Side-chain requirements of a nanobody directed at an ACT domain-containing protein

The surface covered by the binder combines one side of a helix, neighbouring β-strands and a short loop of an ACT domain-containing protein from Sphingomonadales. It presents charged side chains, nonpolar patches and exposed backbone. The binder is a nanobody, a single antibody domain with three complementarity-determining regions (CDRs). Every structure and binding outcome described here comes from computation, and none from experiment.

Target sequence: MTDRITIEYTPNEGATLRLLGLIERRGFRITAISMAEAAGGRHAALTLDLSARGGARALDTLGLQLRRLSDVQWVGAAPRAQLGRHLGEAA

Starting nanobody sequence: QVQLVETGGGLVQAGGSLRLSCAASGNTSGINRMGWYRQAPGKQRELVAAIDDDGNTLYADSVQGRFTISRDNAKNAVYLQMNSLTPEDTAVYFCNARVDYGRSISGDQQYWGQGTQVTVSS

Modelled complex:
Amino acid sequence: MTDRITIEYTPNEGATLRLLGLIERRGFRITAISMAEAAGGRHAALTLDLSARGGARALDTLGLQLRRLSDVQWVGAAPRAQLGRHLGEAA
Amino acid sequence: QVQLVETGGGLVQAGGSLRLSCAASGNTSGINRMGWYRQAPGKQRELVAAIDDDGNTLYADSVQGRFTISRDNAKNAVYLQMNSLTPEDTAVYFCNARVDYGRSISGDQQYWGQGTQVTVSS
Repeated sequence: MTDRITIEYTPNEGATLRLLGLIERRGFRITAISMAEAAGGRHAALTLDLSARGGARALDTLGLQLRRLSDVQWVGAAPRAQLGRHLGEAA
Repeated sequence: QVQLVETGGGLVQAGGSLRLSCAASGNTSGINRMGWYRQAPGKQRELVAAIDDDGNTLYADSVQGRFTISRDNAKNAVYLQMNSLTPEDTAVYFCNARVDYGRSISGDQQYWGQGTQVTVSS
């Protein structure tokens, strides 16, 4: 099962790595990453696909920890109903 | 549940203008930000503009100065005025709404419209 989260943050030096590091330290496997900046580089949105870790409570705990970071402005998630990959799962 | 309905898309000549509208209905009391995303063929969906409850706005760099987002809180509606359009603005434009359910991020916290096509010809 894959969850998708979006983190909006101020992309100060090192901020993206701090976000990714926190997510991995909490035991989530990152399976897809995309990033886009806005506002002349003062805003960024990082969208991640995460392997399931233990349902809604584990994801909520991650979200609270991300929100405590001073660079983070918003965190939201929308769980997927099924696997999104067709061929990659067989490999 | 929140439903979003976009209107105002269409075909326009380069240098022209369009105004997109999005109306929110359903359980709208939790919405704290509305905005527009777009997706061109072969590209990922990207933020265009957003506006929060305080009136703070956020624009993609590619549209800064050309597009203006505004919000009518009495109707739970958001508008995107698009000026000086170029063929690079051709995309499906999606309305987006965010809700804040307190400390939870495990459920749906975003809602999307079905999209409206904007085509800018040279």

Residues are numbered sequentially along each chain, without an antibody numbering scheme. A script chooses the substitutions and applies them to the best design so far. Initially this is the starting nanobody, which cannot be placed reliably on the target.

Variant 1. According to the prediction, R103E makes the binder worse at holding the target. The substitution reverses a charge in CDR3, but neither design has a dependable bound structure, so contacts cannot explain the decline. Arg103 is retained.

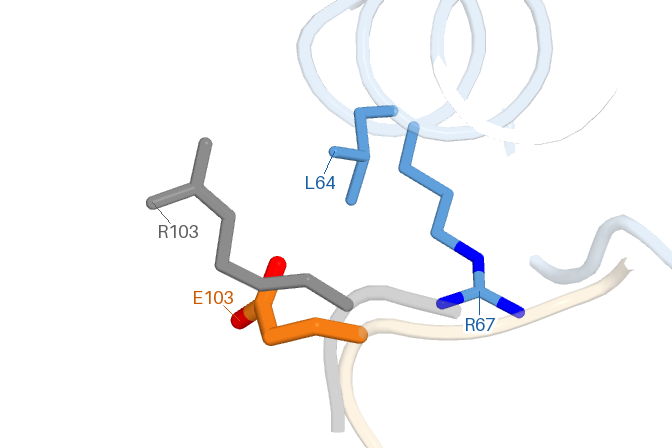
R103E near target Leu64 and Arg67, with the old side chain in gray, the new one in orange and target residues in blue. The close-ups each come from a single predicted structure, whose polar contacts are dashed; the text follows the consensus of the predictions, so the two can differ.

Variant 2. Following D108N, the binder is expected to bind the target far more tightly. A well-defined complex emerges, in which Asn108 of CDR3 rests against target Trp74, hydrogen-bonds to the backbone of target Val75 and pairs its own backbone with that of target Ala77. Asparagine resembles aspartate in size, but is neutral and can donate hydrogen bonds, which probably suits a site made of an aromatic ring and exposed backbone. D108N is carried forward.

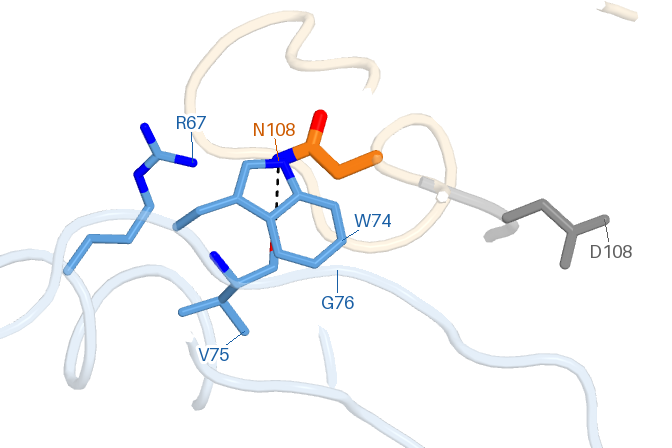
D108N beside target Arg67, Trp74, Val75 and Gly76, with the old binder laid onto the new pose.

Variant 3. With D100E in place, the modelled binder falls far short of the best design so far. Asp100 in CDR3 forms a salt bridge with target Arg67 and lies against target Trp74, whereas the glutamate variant finds no reliable placement. Since the charge is conserved, the extra methylene may be awkward in the loop as it stands. Asp100 stays.

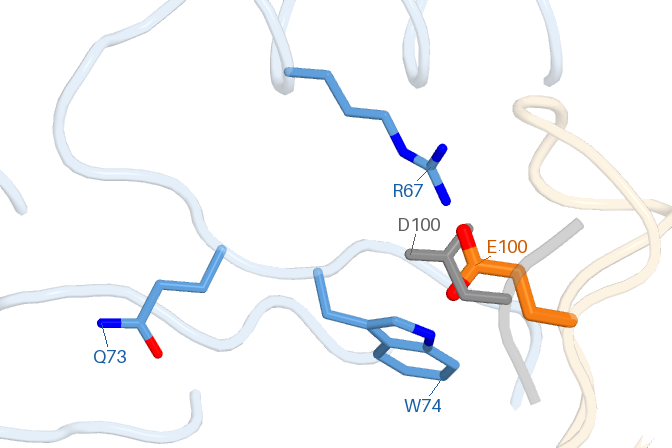
D100E with target Arg67, Gln73 and Trp74.

Variant 4. Against the best design so far, R33G/N108H is predicted to give a much poorer binder. Glycine removes the CDR1 side chain that forms a salt bridge with target Glu8, while histidine puts a bulkier ring where Asn108 meets target Trp74 and Val75. Either change could account for the loss of a defined complex, and neither is kept.

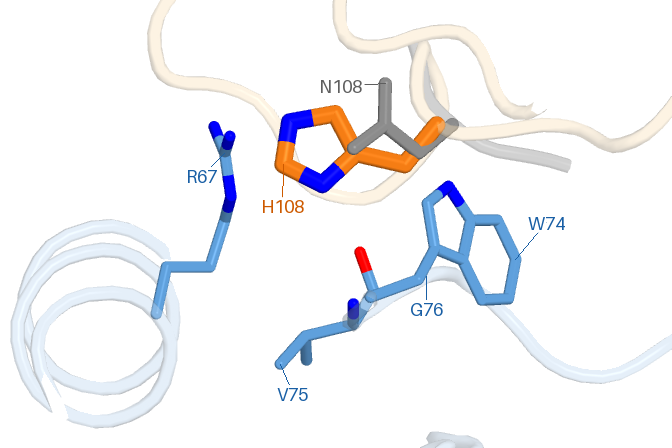
N108H with target Arg67, Trp74, Val75 and Gly76.

Variant 5. The prediction is that S104T makes the binder far worse at holding the target. Ser104 in CDR3 only grazes target Asp60, so its contacts do not explain why the binding mode becomes uncertain. Threonine's β-branch might restrict the shape of the loop. The variant is discarded.

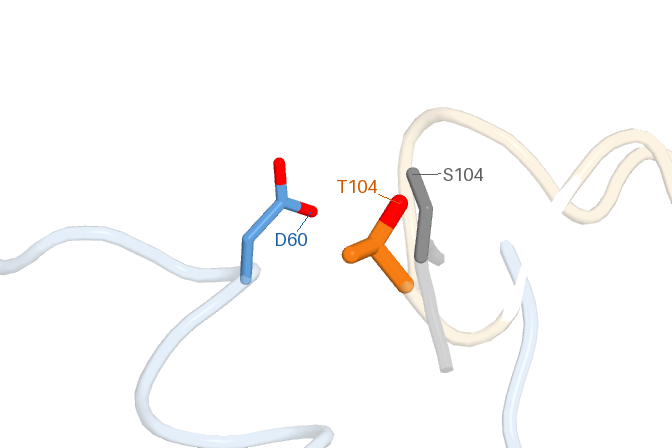
S104T beside target Asp60.

Variant 6. After I105L, the binder is expected to bind about as tightly as the best design so far. Ile105 in CDR3 sits in a nonpolar patch formed by target Ile5, Leu59, Gly63, Val75, Gly76 and Ala77, and its backbone hydrogen-bonds to target Asp60. Leucine keeps these contacts except that with Ile5 and adds a backbone hydrogen bond with Ala77, while binder Gly102 loses its backbone bond to target Arg67. The gains and losses seem to cancel, and Ile105 is retained.

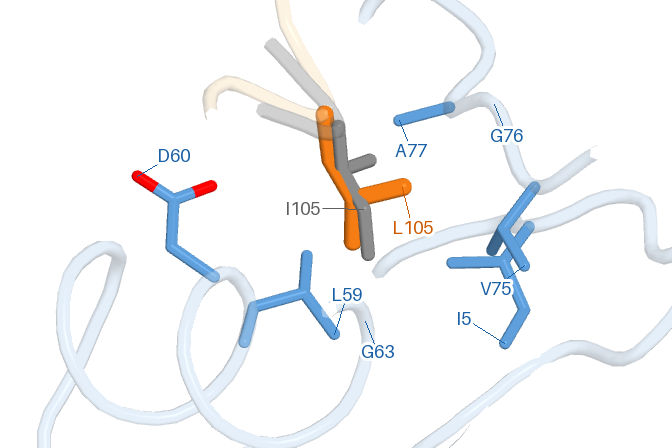
I105L among target Ile5, Leu59, Asp60, Gly63, Val75, Gly76 and Ala77.

Variant 7. With L58G in place, the binder is computed to underperform the best design so far by a wide margin. Leu58 in CDR2 leans on target Ala39 and His43, and without its side chain no convincing complex forms. This suggests that packing outside CDR3 helps to fix the nanobody's orientation. Leu58 stays.

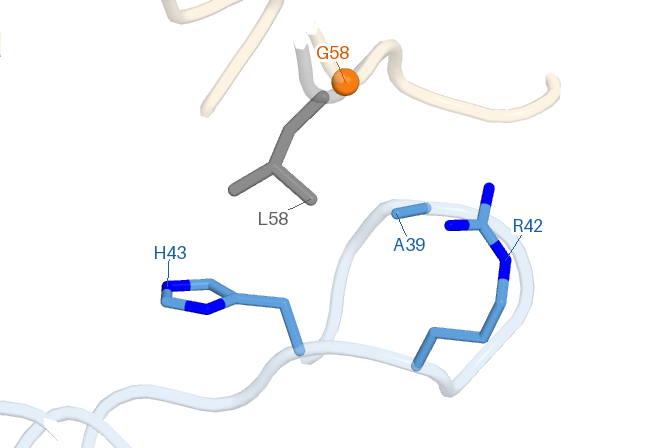
L58G near target Ala39, Arg42 and His43, with the variant laid onto the earlier design's pose.

Variant 8. Relative to the best design so far, V99M/D100I/Q109L is predicted to leave a far poorer binder. Of these CDR3 residues, Val99 hydrogen-bonds through its backbone to target Trp74, Asp100 pairs with target Arg67, and Gln109 brushes target Trp74 and Ala77. The variant has no settled position and is dropped. Loss of the salt bridge is a plausible cause, although its effect cannot be separated from the other changes.

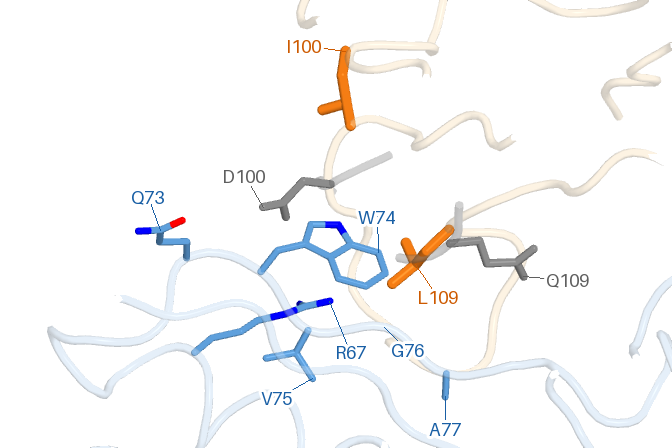
D100I/Q109L with target Arg67 and the stretch from Gln73 to Ala77.

Variant 9. According to the prediction, R103G/S104R makes the binder better at holding the target. In CDR3, the packing of Arg103 against target Leu64 gives way to a hydrogen bond between the backbones of Gly103 and that leucine. Arg104 lies against target Asp60 and forms a salt bridge with it, where serine made only glancing contact. Glycine's flexibility, the new charge pair or both may be responsible, and the two substitutions are carried forward.

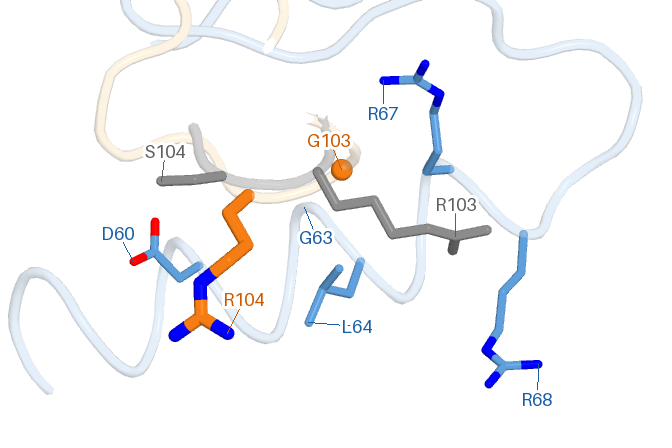
R103G/S104R with target Asp60, Gly63, Leu64, Arg67 and Arg68.

Variant 10. Following Q110H, the binder is expected to bind more tightly. Like the glutamine it replaces in CDR3, His110 hydrogen-bonds to target Glu8 and contacts target Trp74. Elsewhere, hydrogen bonds are lost between binder Asp61 and the backbone of target Gly40, and between the backbone of binder Gly102 and target Arg67. The contacts alone therefore do not explain the gain, though a flat, less flexible side chain may fit better against tryptophan. Q110H is kept.

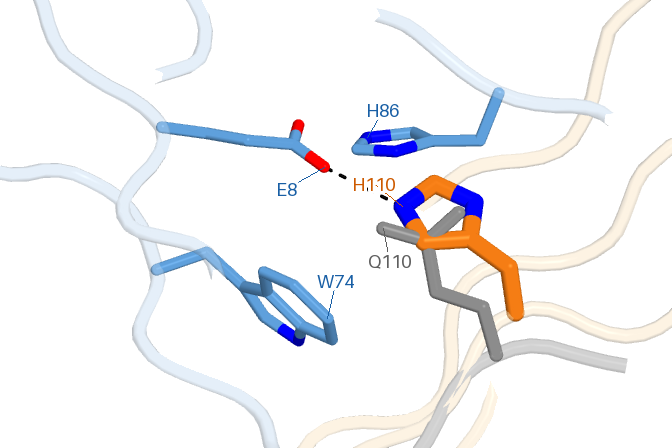
Q110H with target Glu8, Trp74 and His86.

Variant 11. With G102S/I105L/N108D in place, the modelled binder lags far behind the best design so far. Gly102 had only light contact with target Arg67, Ile105 filled the nonpolar patch, and Asn108 engaged the target strand from Trp74 to Ala77. The variant cannot be positioned with confidence and is rejected. The return to Asp108 is the likeliest cause, since I105L alone made little difference and D108N alone brought a large gain, but Ser102 may contribute.

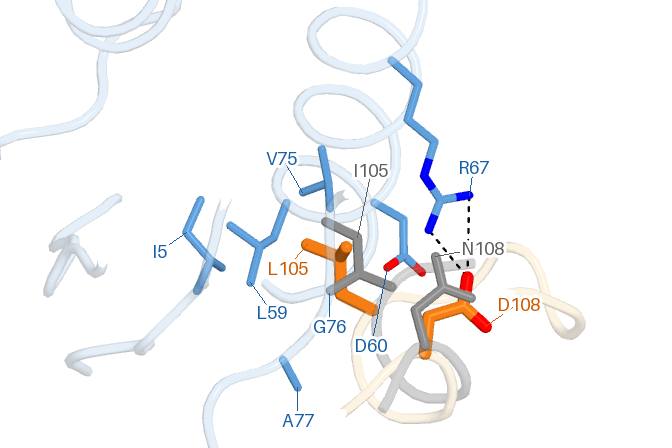
I105L/N108D with target Ile5, Leu59, Asp60, Arg67, Val75, Gly76 and Ala77.

Variant 12. Against the best design so far, R98G/G102D/S106R is predicted to produce a much weaker binder. Glycine removes the Arg98 side chain, which pairs with target Glu8 and lies along target Trp74. The other CDR3 substitutions put larger, charged residues where Gly102 skims target Arg67 and Ser106 skims target Asp60 and Ala77. Lost anchoring or new crowding could explain the absence of a defined complex, and none of the changes is kept.

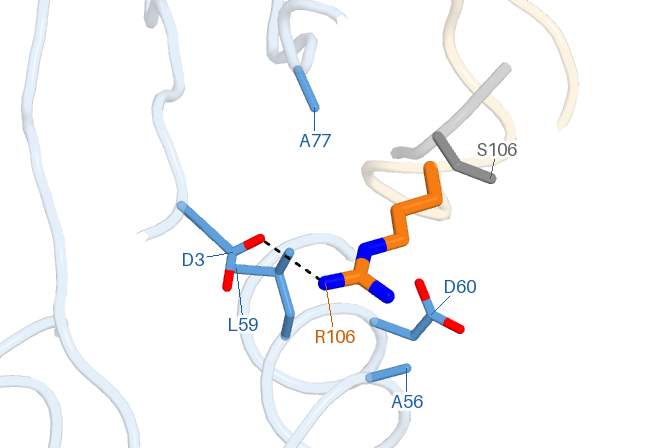
S106R with target Asp3, Ala56, Leu59, Asp60 and Ala77.

Variant 13. The prediction is that D100E/Y101R/R104S improves the binder's hold on the target. Glu100 keeps the salt bridge with target Arg67 and now packs against that residue instead of target Trp74. Neither tyrosine nor arginine at binder position 101 makes a lasting contact. Arg104 by this stage only grazes target Asp60, as does the restored serine, while binder Leu58 gains contact with target Arg42. Because D100E alone was strongly unfavorable in variant 3, its effect apparently depends on the surrounding CDR3 sequence. No single substitution can be credited, and all three are carried forward.

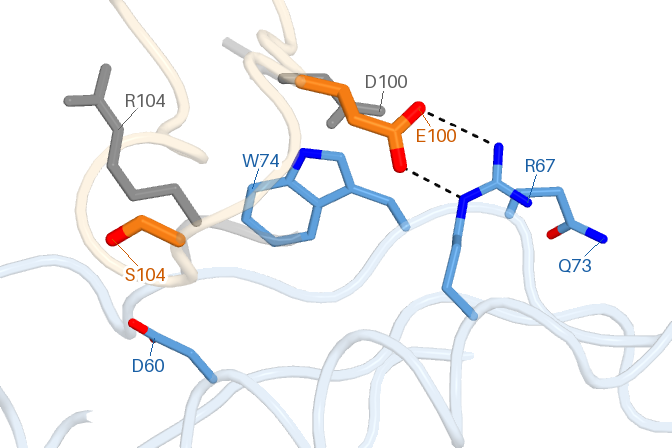
D100E/R104S with target Asp60, Arg67, Gln73 and Trp74.

Variant 14. After Y59L, the binder is expected to bind roughly as tightly as the best design so far. Tyr59 in CDR2 makes marginal contact with target Ala39 and Arg42. With leucine there, the binder backbone hydrogen-bonds to Arg42, and binder Arg45 gains contact with target Leu87. These additions bring no clear benefit, and Tyr59 stays.

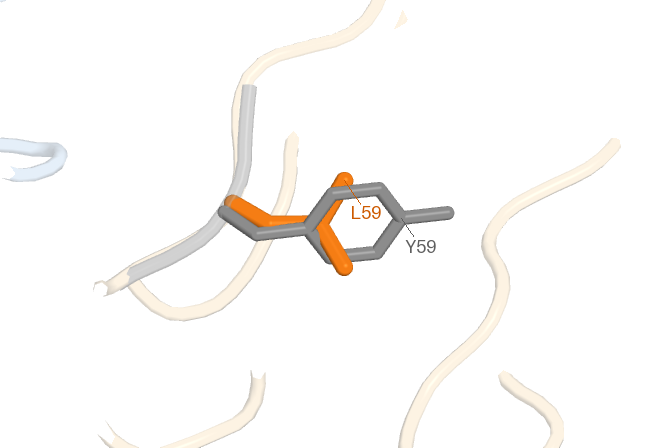
Y59L on the binder, with no target residue close enough to be drawn.

Variant 15. With Y59A/R98L/N108K in place, the binder is computed to fall well below the best design so far. Alanine trims the peripheral Tyr59, leucine cannot reproduce the salt bridge from Arg98 to target Glu8, and lysine brings a long, charged chain to the site of Asn108 beside target Trp74 and Val75. The two CDR3 changes seem the likelier reasons that no clear binding mode remains, although neither is isolated. The variant is discarded.

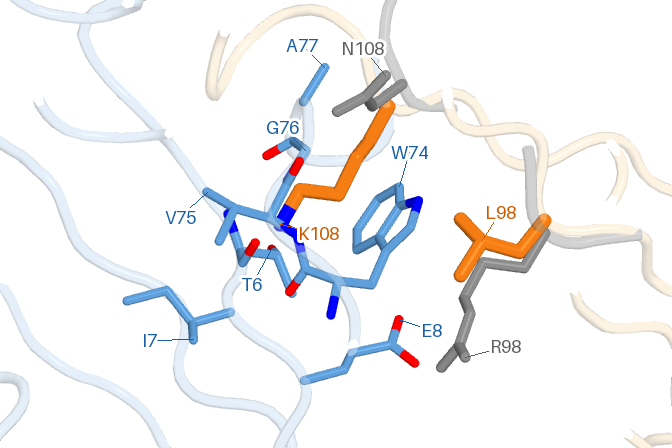
R98L/N108K near target Glu8 and Trp74 to Ala77, with the variant laid onto the earlier design's pose.

Variant 16. Compared with the best design so far, V99Y/S106P/N108K is predicted to be a far poorer binder. Tyrosine adds bulk where the backbone of Val99 bonds to target Trp74, proline constrains CDR3 where Ser106 brushes target Ala77, and lysine again replaces the amide that meets the target strand. The complex is again poorly defined, and the variant is dropped. Loss of Asn108 is a recurring suspect, but the other changes may also matter.

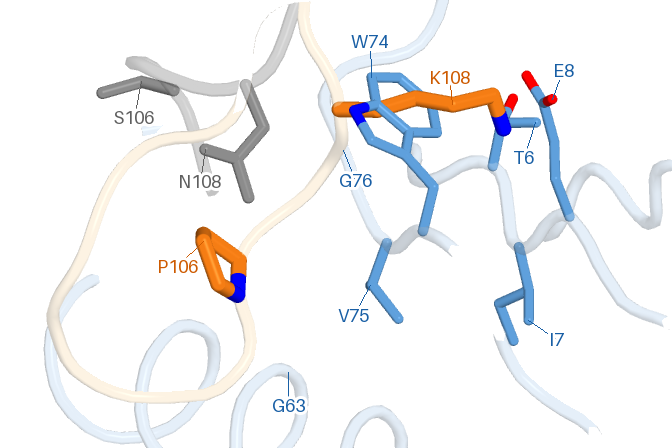
S106P/N108K near target Glu8, Gly63 and Trp74 to Gly76, with the variant laid onto the earlier design's pose.

The best design overall is variant 13, which differs from the start by D100E/Y101R/R103G/D108N/Q110H. It is predicted to bind far better than the starting nanobody, through a confidently modelled interface.

Final sequence: QVQLVETGGGLVQAGGSLRLSCAASGNTSGINRMGWYRQAPGKQRELVAAIDDDGNTLYADSVQGRFTISRDNAKNAVYLQMNSLTPEDTAVYFCNARVERGGSISGNQHYWGQGTQVTVSS

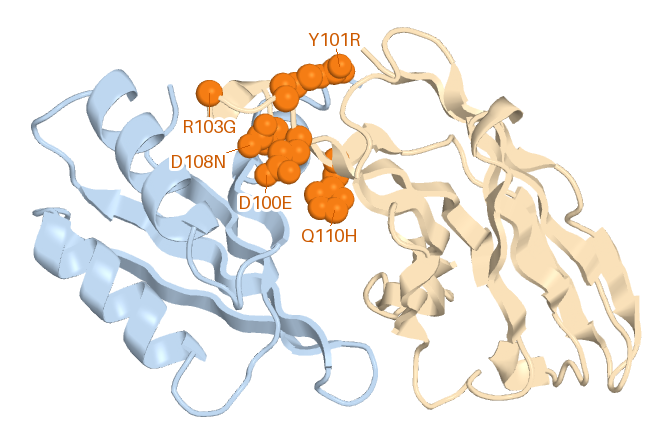
The whole final complex, with the target in pale blue, the binder in pale orange and side chains that differ from the start as orange spheres.

The predictions favor a binder whose CDR3 engages both the target strand from Trp74 to Ala77 and the adjacent helix. The clearest preference is for a compact, neutral amide at binder position 108. Binder Asn108, Arg98, His110 and the backbone of Val99 gather around target Trp74, with histidine preferred to glutamine at 110. An aliphatic residue at binder position 105, either isoleucine or leucine, covers the nonpolar patch between helix and strand.

Around this core, the models favor complementary charges, with binder Arg33 and Arg98 facing target Glu8 and an acid at position 100 facing target Arg67. The suitable length of that acid appears to depend on its neighbours, which in the best design include Arg101 and Gly103. Further nonpolar support comes from binder Leu58 against target Ala39, Arg42 and His43, and from framework Leu47 against target Ala38.

The predictions argue directly against aspartate at binder position 108, glycine at 58, threonine at 104 and, in the starting sequence, glutamate at 103. They also discourage histidine or lysine at 108 and removal of the charges at 33, 98 or 100, although that evidence comes only from combined substitutions.